# Fitting a minibinder to a dTTP/UTP pyrophosphatase

How does a small protein cover oily side chains without stranding the charges beside them? This site on a Mycoplasmatota dTTP/UTP pyrophosphatase posed that problem. Its largely helical surface mixed leucines and aromatic rings, which favor burial, with lysines and other polar groups, which need water or a partner.

Target sequence: MLILGSQSPRRKELLESAGLIFNTVKPLFDEDSLPYEGDPSEYVKELAKAKAHSLVSTYPKDVILTADTIVVVDHEILGKPKDEEDAFRMLSLLNDKMHTVYTAVCIKYMDKEEVFLEEADVEFNKMSELDIRSYIQTGESLDKAGAYAIQGIGSKFIKHYEGDFHTIMGLPLKALLTRLKNYPI

The 90-residue minibinder met this surface mainly through its strands.

Starting sequence: MNLPDNIKGFYAEAFIVLRVFDWTIIVNVFRFEVEGEDKDYYYIEFDYFNSDGDDYDFDVIFEGNSKLAKKIAAYYIPKIIKFIEEKEKQ

Backbone model:
């Protein structure tokens, strides 16, 4: 059985669209317990691994799939905004410039563990203060790294991207589907 | 193909996943707007790959609407399937 250890509606939607059959569960790992030590790639991979490891005892015979996504601009990680004012700060930092989205995926099955990372670059258009505040009022910015969703209302701010669009959504579908062929699902 | 430098918005409208033998076909349909133009543009990505390391892609960009985008996807998908079927005979 495939277990998606994520509550992300976008990750669920991507797997459903690929025709996969799975159950969704919440990972039992406190993300705040892992310190960021300056390497975004290693940080996001360790987060995905920790989430998968938290589920092994409950799902010892299942294929566990977890992911983690972070936004990096000016060498700083932007996590989920704490409130609307924090969302405004984050979007103001992203305004009219490039940032990198990192998504790490962990596939854990029995004694096997596969961890991989995909990156994508995203550039925002110039946004007025009113544009940013109007977007925050939609509620879409909550619970998302960098305070935005590339799919949905926030798509209007996108000037350019490079890489896999699904990586920016939070699950690098092509890379994932290629690897999942090697698992009993 | 190259996307314009002055995109004003980029909207994911649809994606399709198909399986043919051990190949996977992923089709992404995007609509975008260009700064200074009052027109809709579409960007459609076609990716198809198998477990043996074969990996192909192409994309198309055009001015139009959702109806035209569906016609273009419907035009290319059978051609990709035919290509896959021919590869599997060899």

All structures and outcomes here were computed, and nothing was measured in a lab. Each variant was made from, and compared with, the current lead, meaning the best design up to that point.

## 1. I26K+D47T

Both mutated binder residues had touched the target's Lys174, Ile26 by packing and Asp47 through a salt bridge. Predicted binding was much weaker, and the variant could not be placed reliably. Adding a positive charge near a lysine while removing a negative one probably hurt, though the effects were not separated.

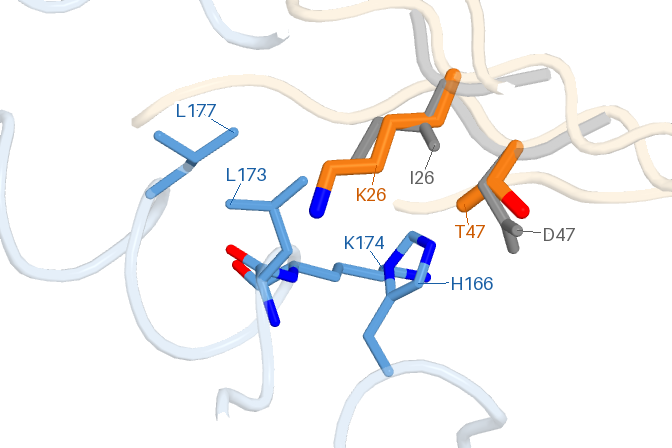
I26K+D47T overlaid on the earlier pose near target His166, Leu173, Lys174 and Leu177, with old side chains gray, new ones orange and target residues blue. Each close-up shows one of several predicted models, with close polar atoms joined by dashes; a bond that most other predictions lack is treated as absent in the text.

## 2. F30Y

The binder's Phe30, which rested against target Phe165, gained a hydroxyl. This sharply reduced predicted binding and left the binding geometry uncertain. The spot may have lacked room or a hydrogen-bond partner for a polar group.

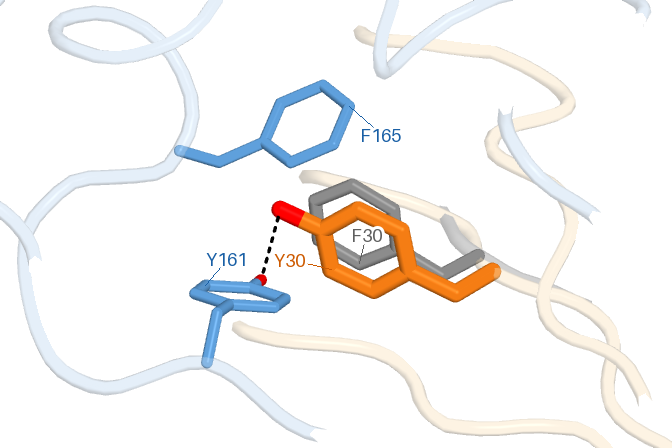
F30Y beside target Tyr161 and Phe165.

## 3. I7Y

In a binder loop, Ile7 touched target Lys159 and hydrogen-bonded through its backbone to target Asn125. With tyrosine there, predicted binding was essentially unchanged, so the mutation was dropped. Tyr7 lay against target Lys159 and His160 and bonded to their backbone, perhaps only offsetting the lost Asn125 bond.

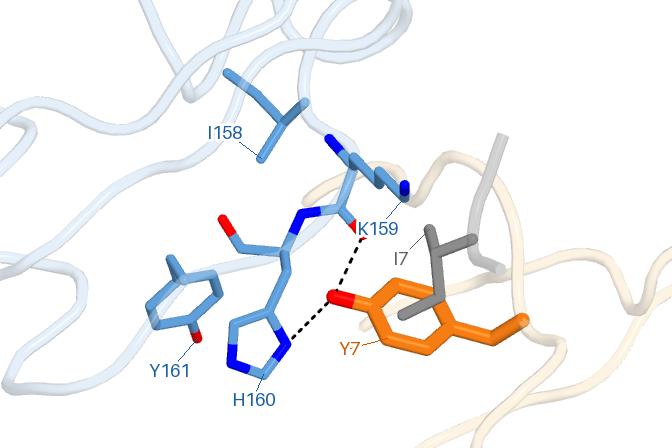
I7Y with target Ile158, Lys159, His160 and Tyr161.

## 4. Y11M+F30Y

This variant replaced the binder's Tyr11, which lay against target Ser155 and Lys156, and again put tyrosine in place of Phe30, next to target Phe165. The pair was predicted to impair binding severely, and no dependable complex emerged. F30Y alone had done likewise, so the effect of methionine remained unknown.

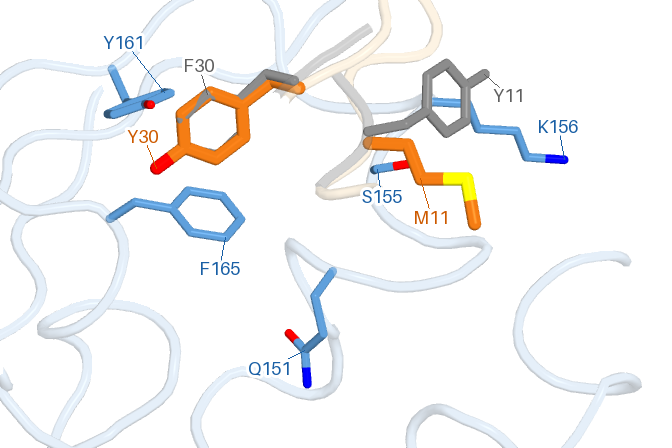
Y11M+F30Y among target Gln151, Ser155, Lys156, Tyr161 and Phe165.

## 5. D47Y

Asp47, on the binder's third strand and salt-bridged to target Lys174, became tyrosine. Predicted binding was weaker, and the starting design remained the current lead. The new contacts could not be read with confidence, but a neutral ring cannot form a salt bridge, suggesting that the charge mattered.

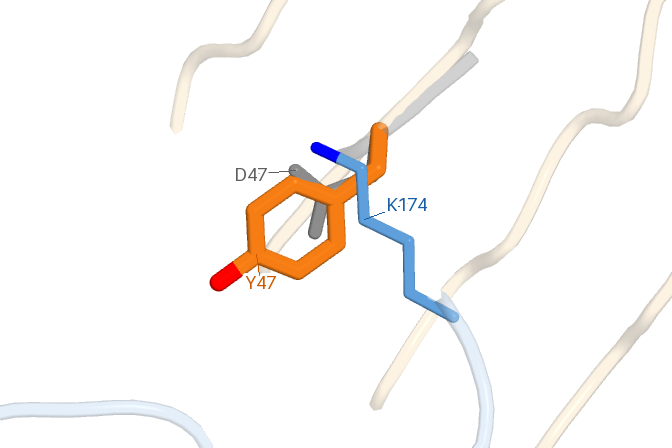
D47Y next to target Lys174.

## 6. T24W

Thr24, on the binder's second strand, only grazed target Leu177 and Lys181. Replacing it with tryptophan made predicted binding much stronger, and this variant became the current lead.

Trp24 settled against target Ala18 and Leu177, where its broad ring probably covered nonpolar surface that threonine could not reach. The binder's Ile26 also gained contact with target Leu173, and its Ser51 hydrogen-bonded to the backbone of target Thr178.

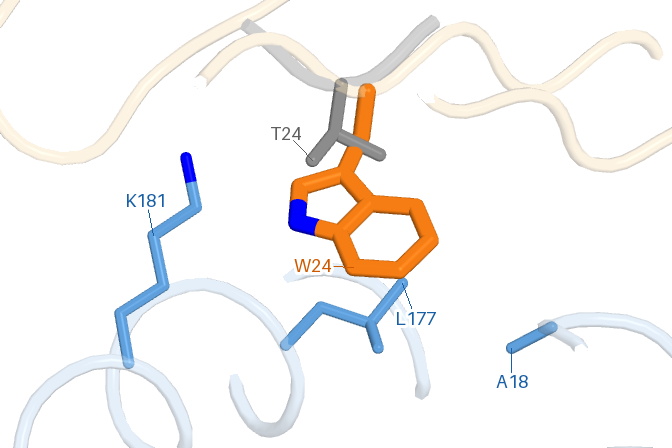
T24W with target Ala18, Leu177 and Lys181.

## 7. V17A+E45I

In the current lead, Val17 touched target Ser17 and Ala18, while Glu45 hydrogen-bonded to target Tyr161. Changing them to alanine and isoleucine greatly reduced predicted binding and gave no trustworthy arrangement. Less nonpolar packing, a missing hydrogen bond or both could have been responsible.

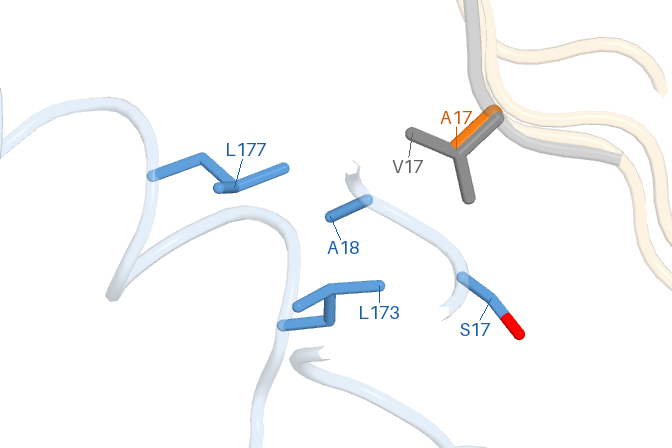
V17A near target Ser17, Ala18, Leu173 and Leu177.

## 8. A14Y+K67E

Neither Ala14, on the binder's first strand, nor Lys67, in its helix, touched the target consistently. Swapping in tyrosine and glutamate improved predicted binding, and both joined T24W in the current lead.

The new residues made no lasting target contact either. Backbone hydrogen bonds shifted elsewhere: target Asn125 paired with binder Lys8 instead of Ile7, and binder Phe10 switched from target Ser155 to Ile158. These contacts did not explain the gain, and neither mutation could be credited alone.

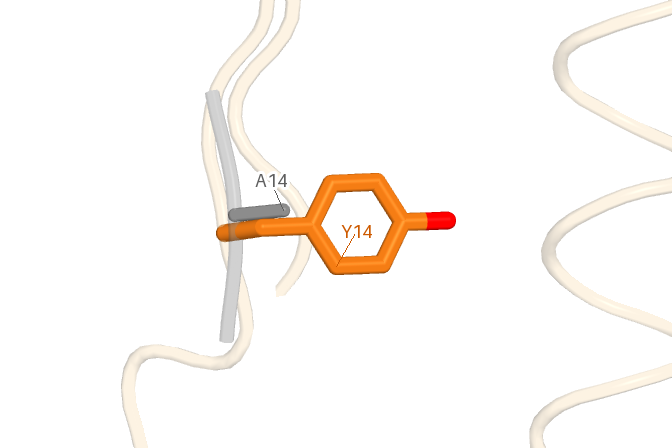
A14Y, with no target residue close enough to draw.

## 9. K82E

This mutation reversed the charge of Lys82, a binder helix residue with no stable target contact. Predicted binding stayed about level, and lysine was retained. Glu82 did not engage the target either, which probably explained the indifference.

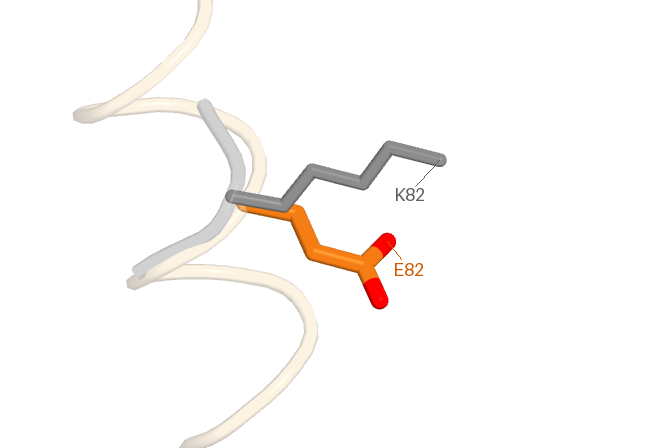
K82E, with no target residue within drawing range.

## 10. F15I

Isoleucine replaced the binder's Phe15, whose ring lay across target Glu13, Leu14, Ser17 and His166. The change was predicted to impair binding. Ile15 merely brushed the target, and binder Phe30 lost contact with target Tyr161. The smaller, branched side chain seemed unable to span the patch.

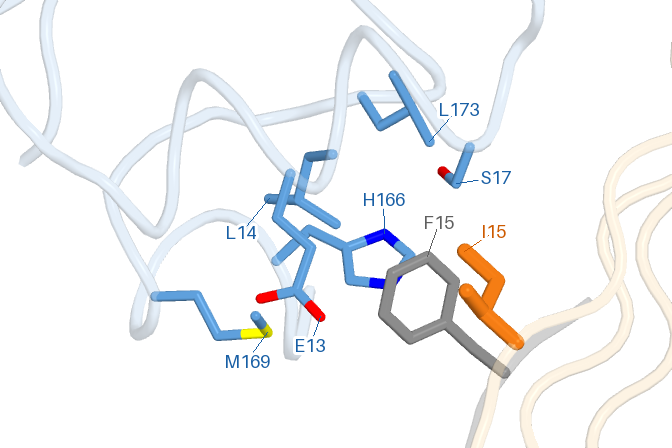
F15I facing target Glu13, Leu14, Ser17, His166, Met169 and Leu173.

## 11. I7V

The binder's Ile7, still resting on target Lys159, was shortened to valine. Predicted binding hardly moved, and the current lead stood. Val7 only skimmed target Asn125 and Lys159, suggesting that close packing here mattered little, although new contacts elsewhere may have compensated.

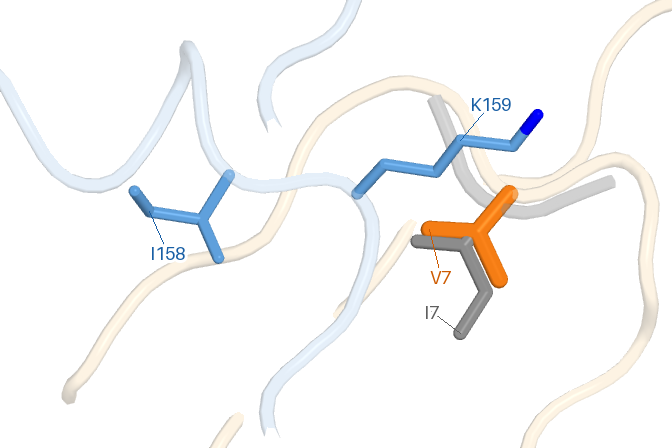
I7V beside target Ile158 and Lys159.

## 12. F10N+F15Y

Two binder phenylalanines changed together. Phe10 had packed against target Ile158 and Tyr161, sharing a backbone hydrogen bond with the former, and Phe15 had covered the patch around target Leu14. Predicted binding fell steeply.

Asn10 made only glancing contacts and lost the backbone bond. Tyr15 still touched target Leu14 and Ser17 but traded Glu13 and His166 for Gln151 and Met169. Losing the ring at position 10 was a plausible cause, though the new hydroxyl could also have contributed.

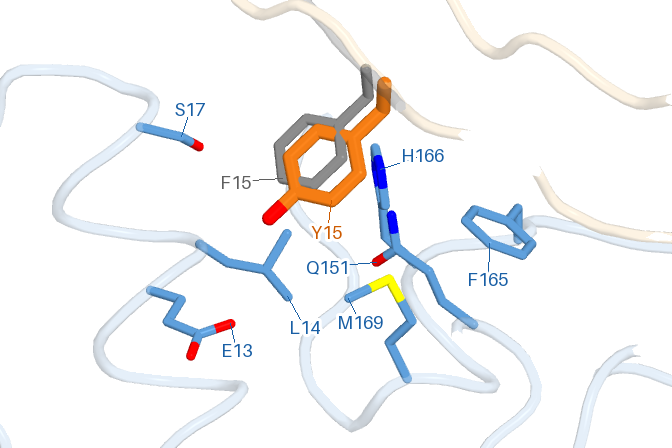
F15Y amid target Glu13, Leu14, Ser17, Gln151, His166 and Met169.

## 13. I7M+F30V

The binder's Ile7, against target Lys159, became methionine, and its Phe30, against target Tyr161 and Phe165, became valine. The result was far weaker predicted binding. Met7 scarcely reached Lys159, and Val30 had no persistent target contact. Since position 7 had tolerated other changes, suspicion fell mainly on the missing ring.

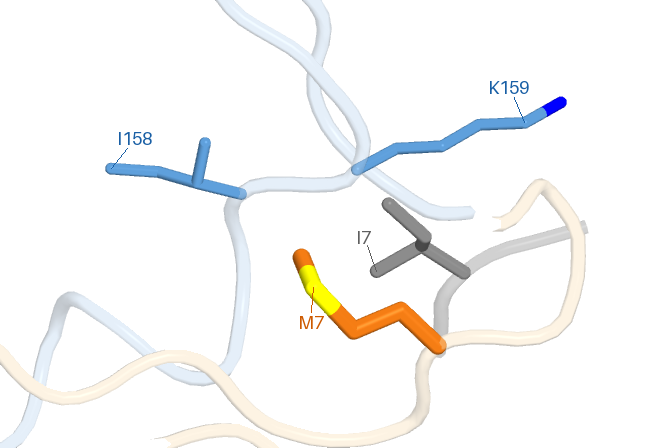
I7M near target Ile158 and Lys159.

## 14. S51H

Ser51, in a binder loop, bonded to the backbone of target Thr178 and touched target Lys181. Histidine left predicted binding about the same and was not kept. It preserved both contacts and added a hydrogen bond to target Asn182, which may simply have replaced one to water.

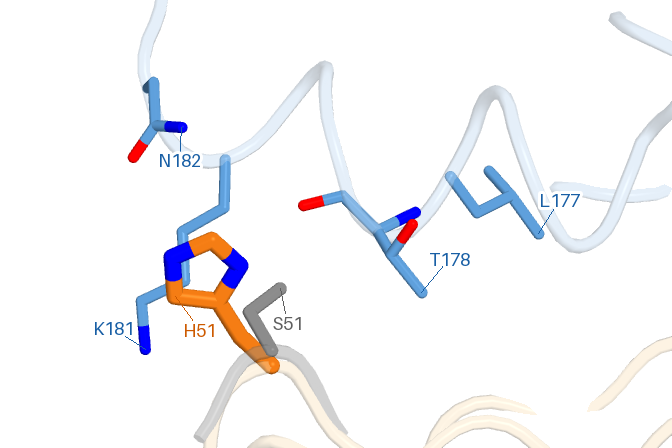
S51H with target Leu177, Thr178, Lys181 and Asn182.

## 15. R19K+A73V

Arg19, on the binder's first strand, and Ala73, in its helix, both lacked regular target contacts. With lysine and valine in their places, predicted binding was effectively unchanged, and neither was carried forward. The new side chains also stayed out of the interface, so these conservative swaps probably altered little.

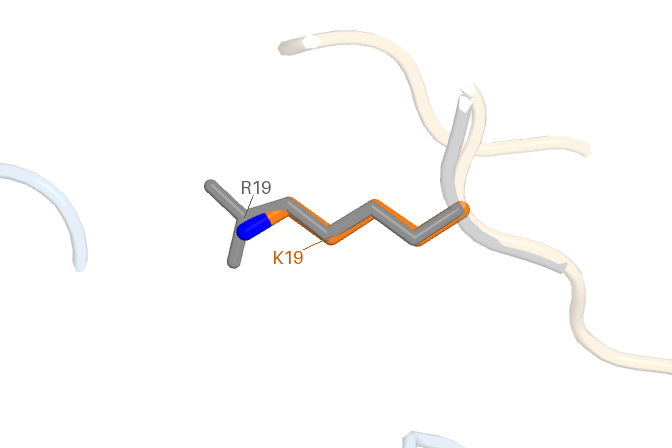
R19K, with no target residue near enough to show.

## 16. A12L

The binder's Ala12 sat against target Gln151 and Phe165. Enlarging it to leucine gave stronger predicted binding, and the mutation was kept. Leu12 touched the same two residues, presumably filling the space beside them more fully. The backbone bonds from binder Ile7 to target Asn125 and from binder Phe10 to target Ser155 also returned.

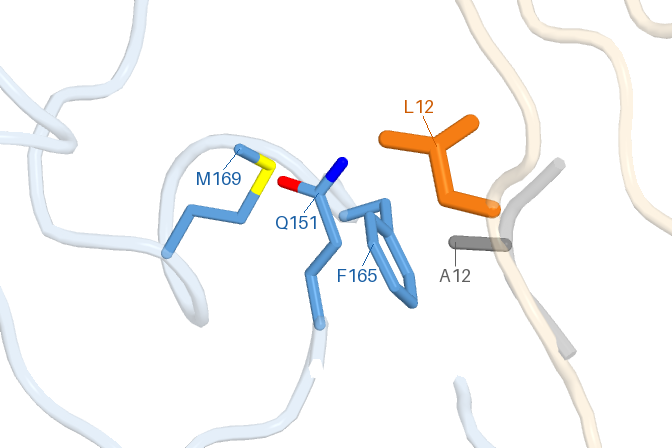
A12L beside target Gln151, Phe165 and Met169.

## What this target wants from a binder

The best design carried A12L+A14Y+T24W+K67E, and its predicted binding was much stronger than at the start.

Final sequence: MNLPDNIKGFYLEYFIVLRVFDWWIIVNVFRFEVEGEDKDYYYIEFDYFNSDGDDYDFDVIFEGNSELAKKIAAYYIPKIIKFIEEKEKQ

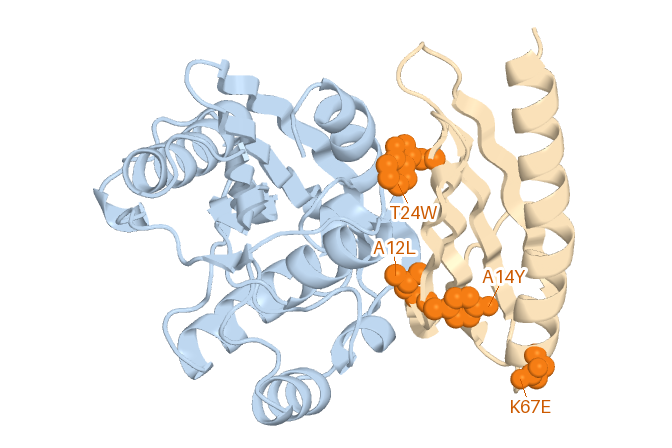
The final complex, with the target pale blue, the binder pale orange and the mutated side chains as orange spheres.

The predictions favored large nonpolar side chains on the binder's first two strands: Trp24 against target Ala18 and Leu177, Leu12 against target Gln151 and Phe165, Phe30 against target Tyr161 and Phe165, and Phe15 over target Leu14. They also favored an acidic residue at binder position 47, paired with target Lys174.

The binder's Phe10, Val17, Ile26 and hydrogen-bonding Glu45 looked worth keeping, though each was changed only alongside another residue. Its Tyr14 and Glu67 helped as a pair, for unclear reasons.

The changes to avoid in the binder were a hydroxyl on Phe30, smaller replacements for the interface phenylalanines, and loss of the charge on Asp47. New hydrogen bonds from loop positions 7 and 51 brought no predicted benefit, whereas the clearest gains came from enlarging small residues that faced nonpolar target surface.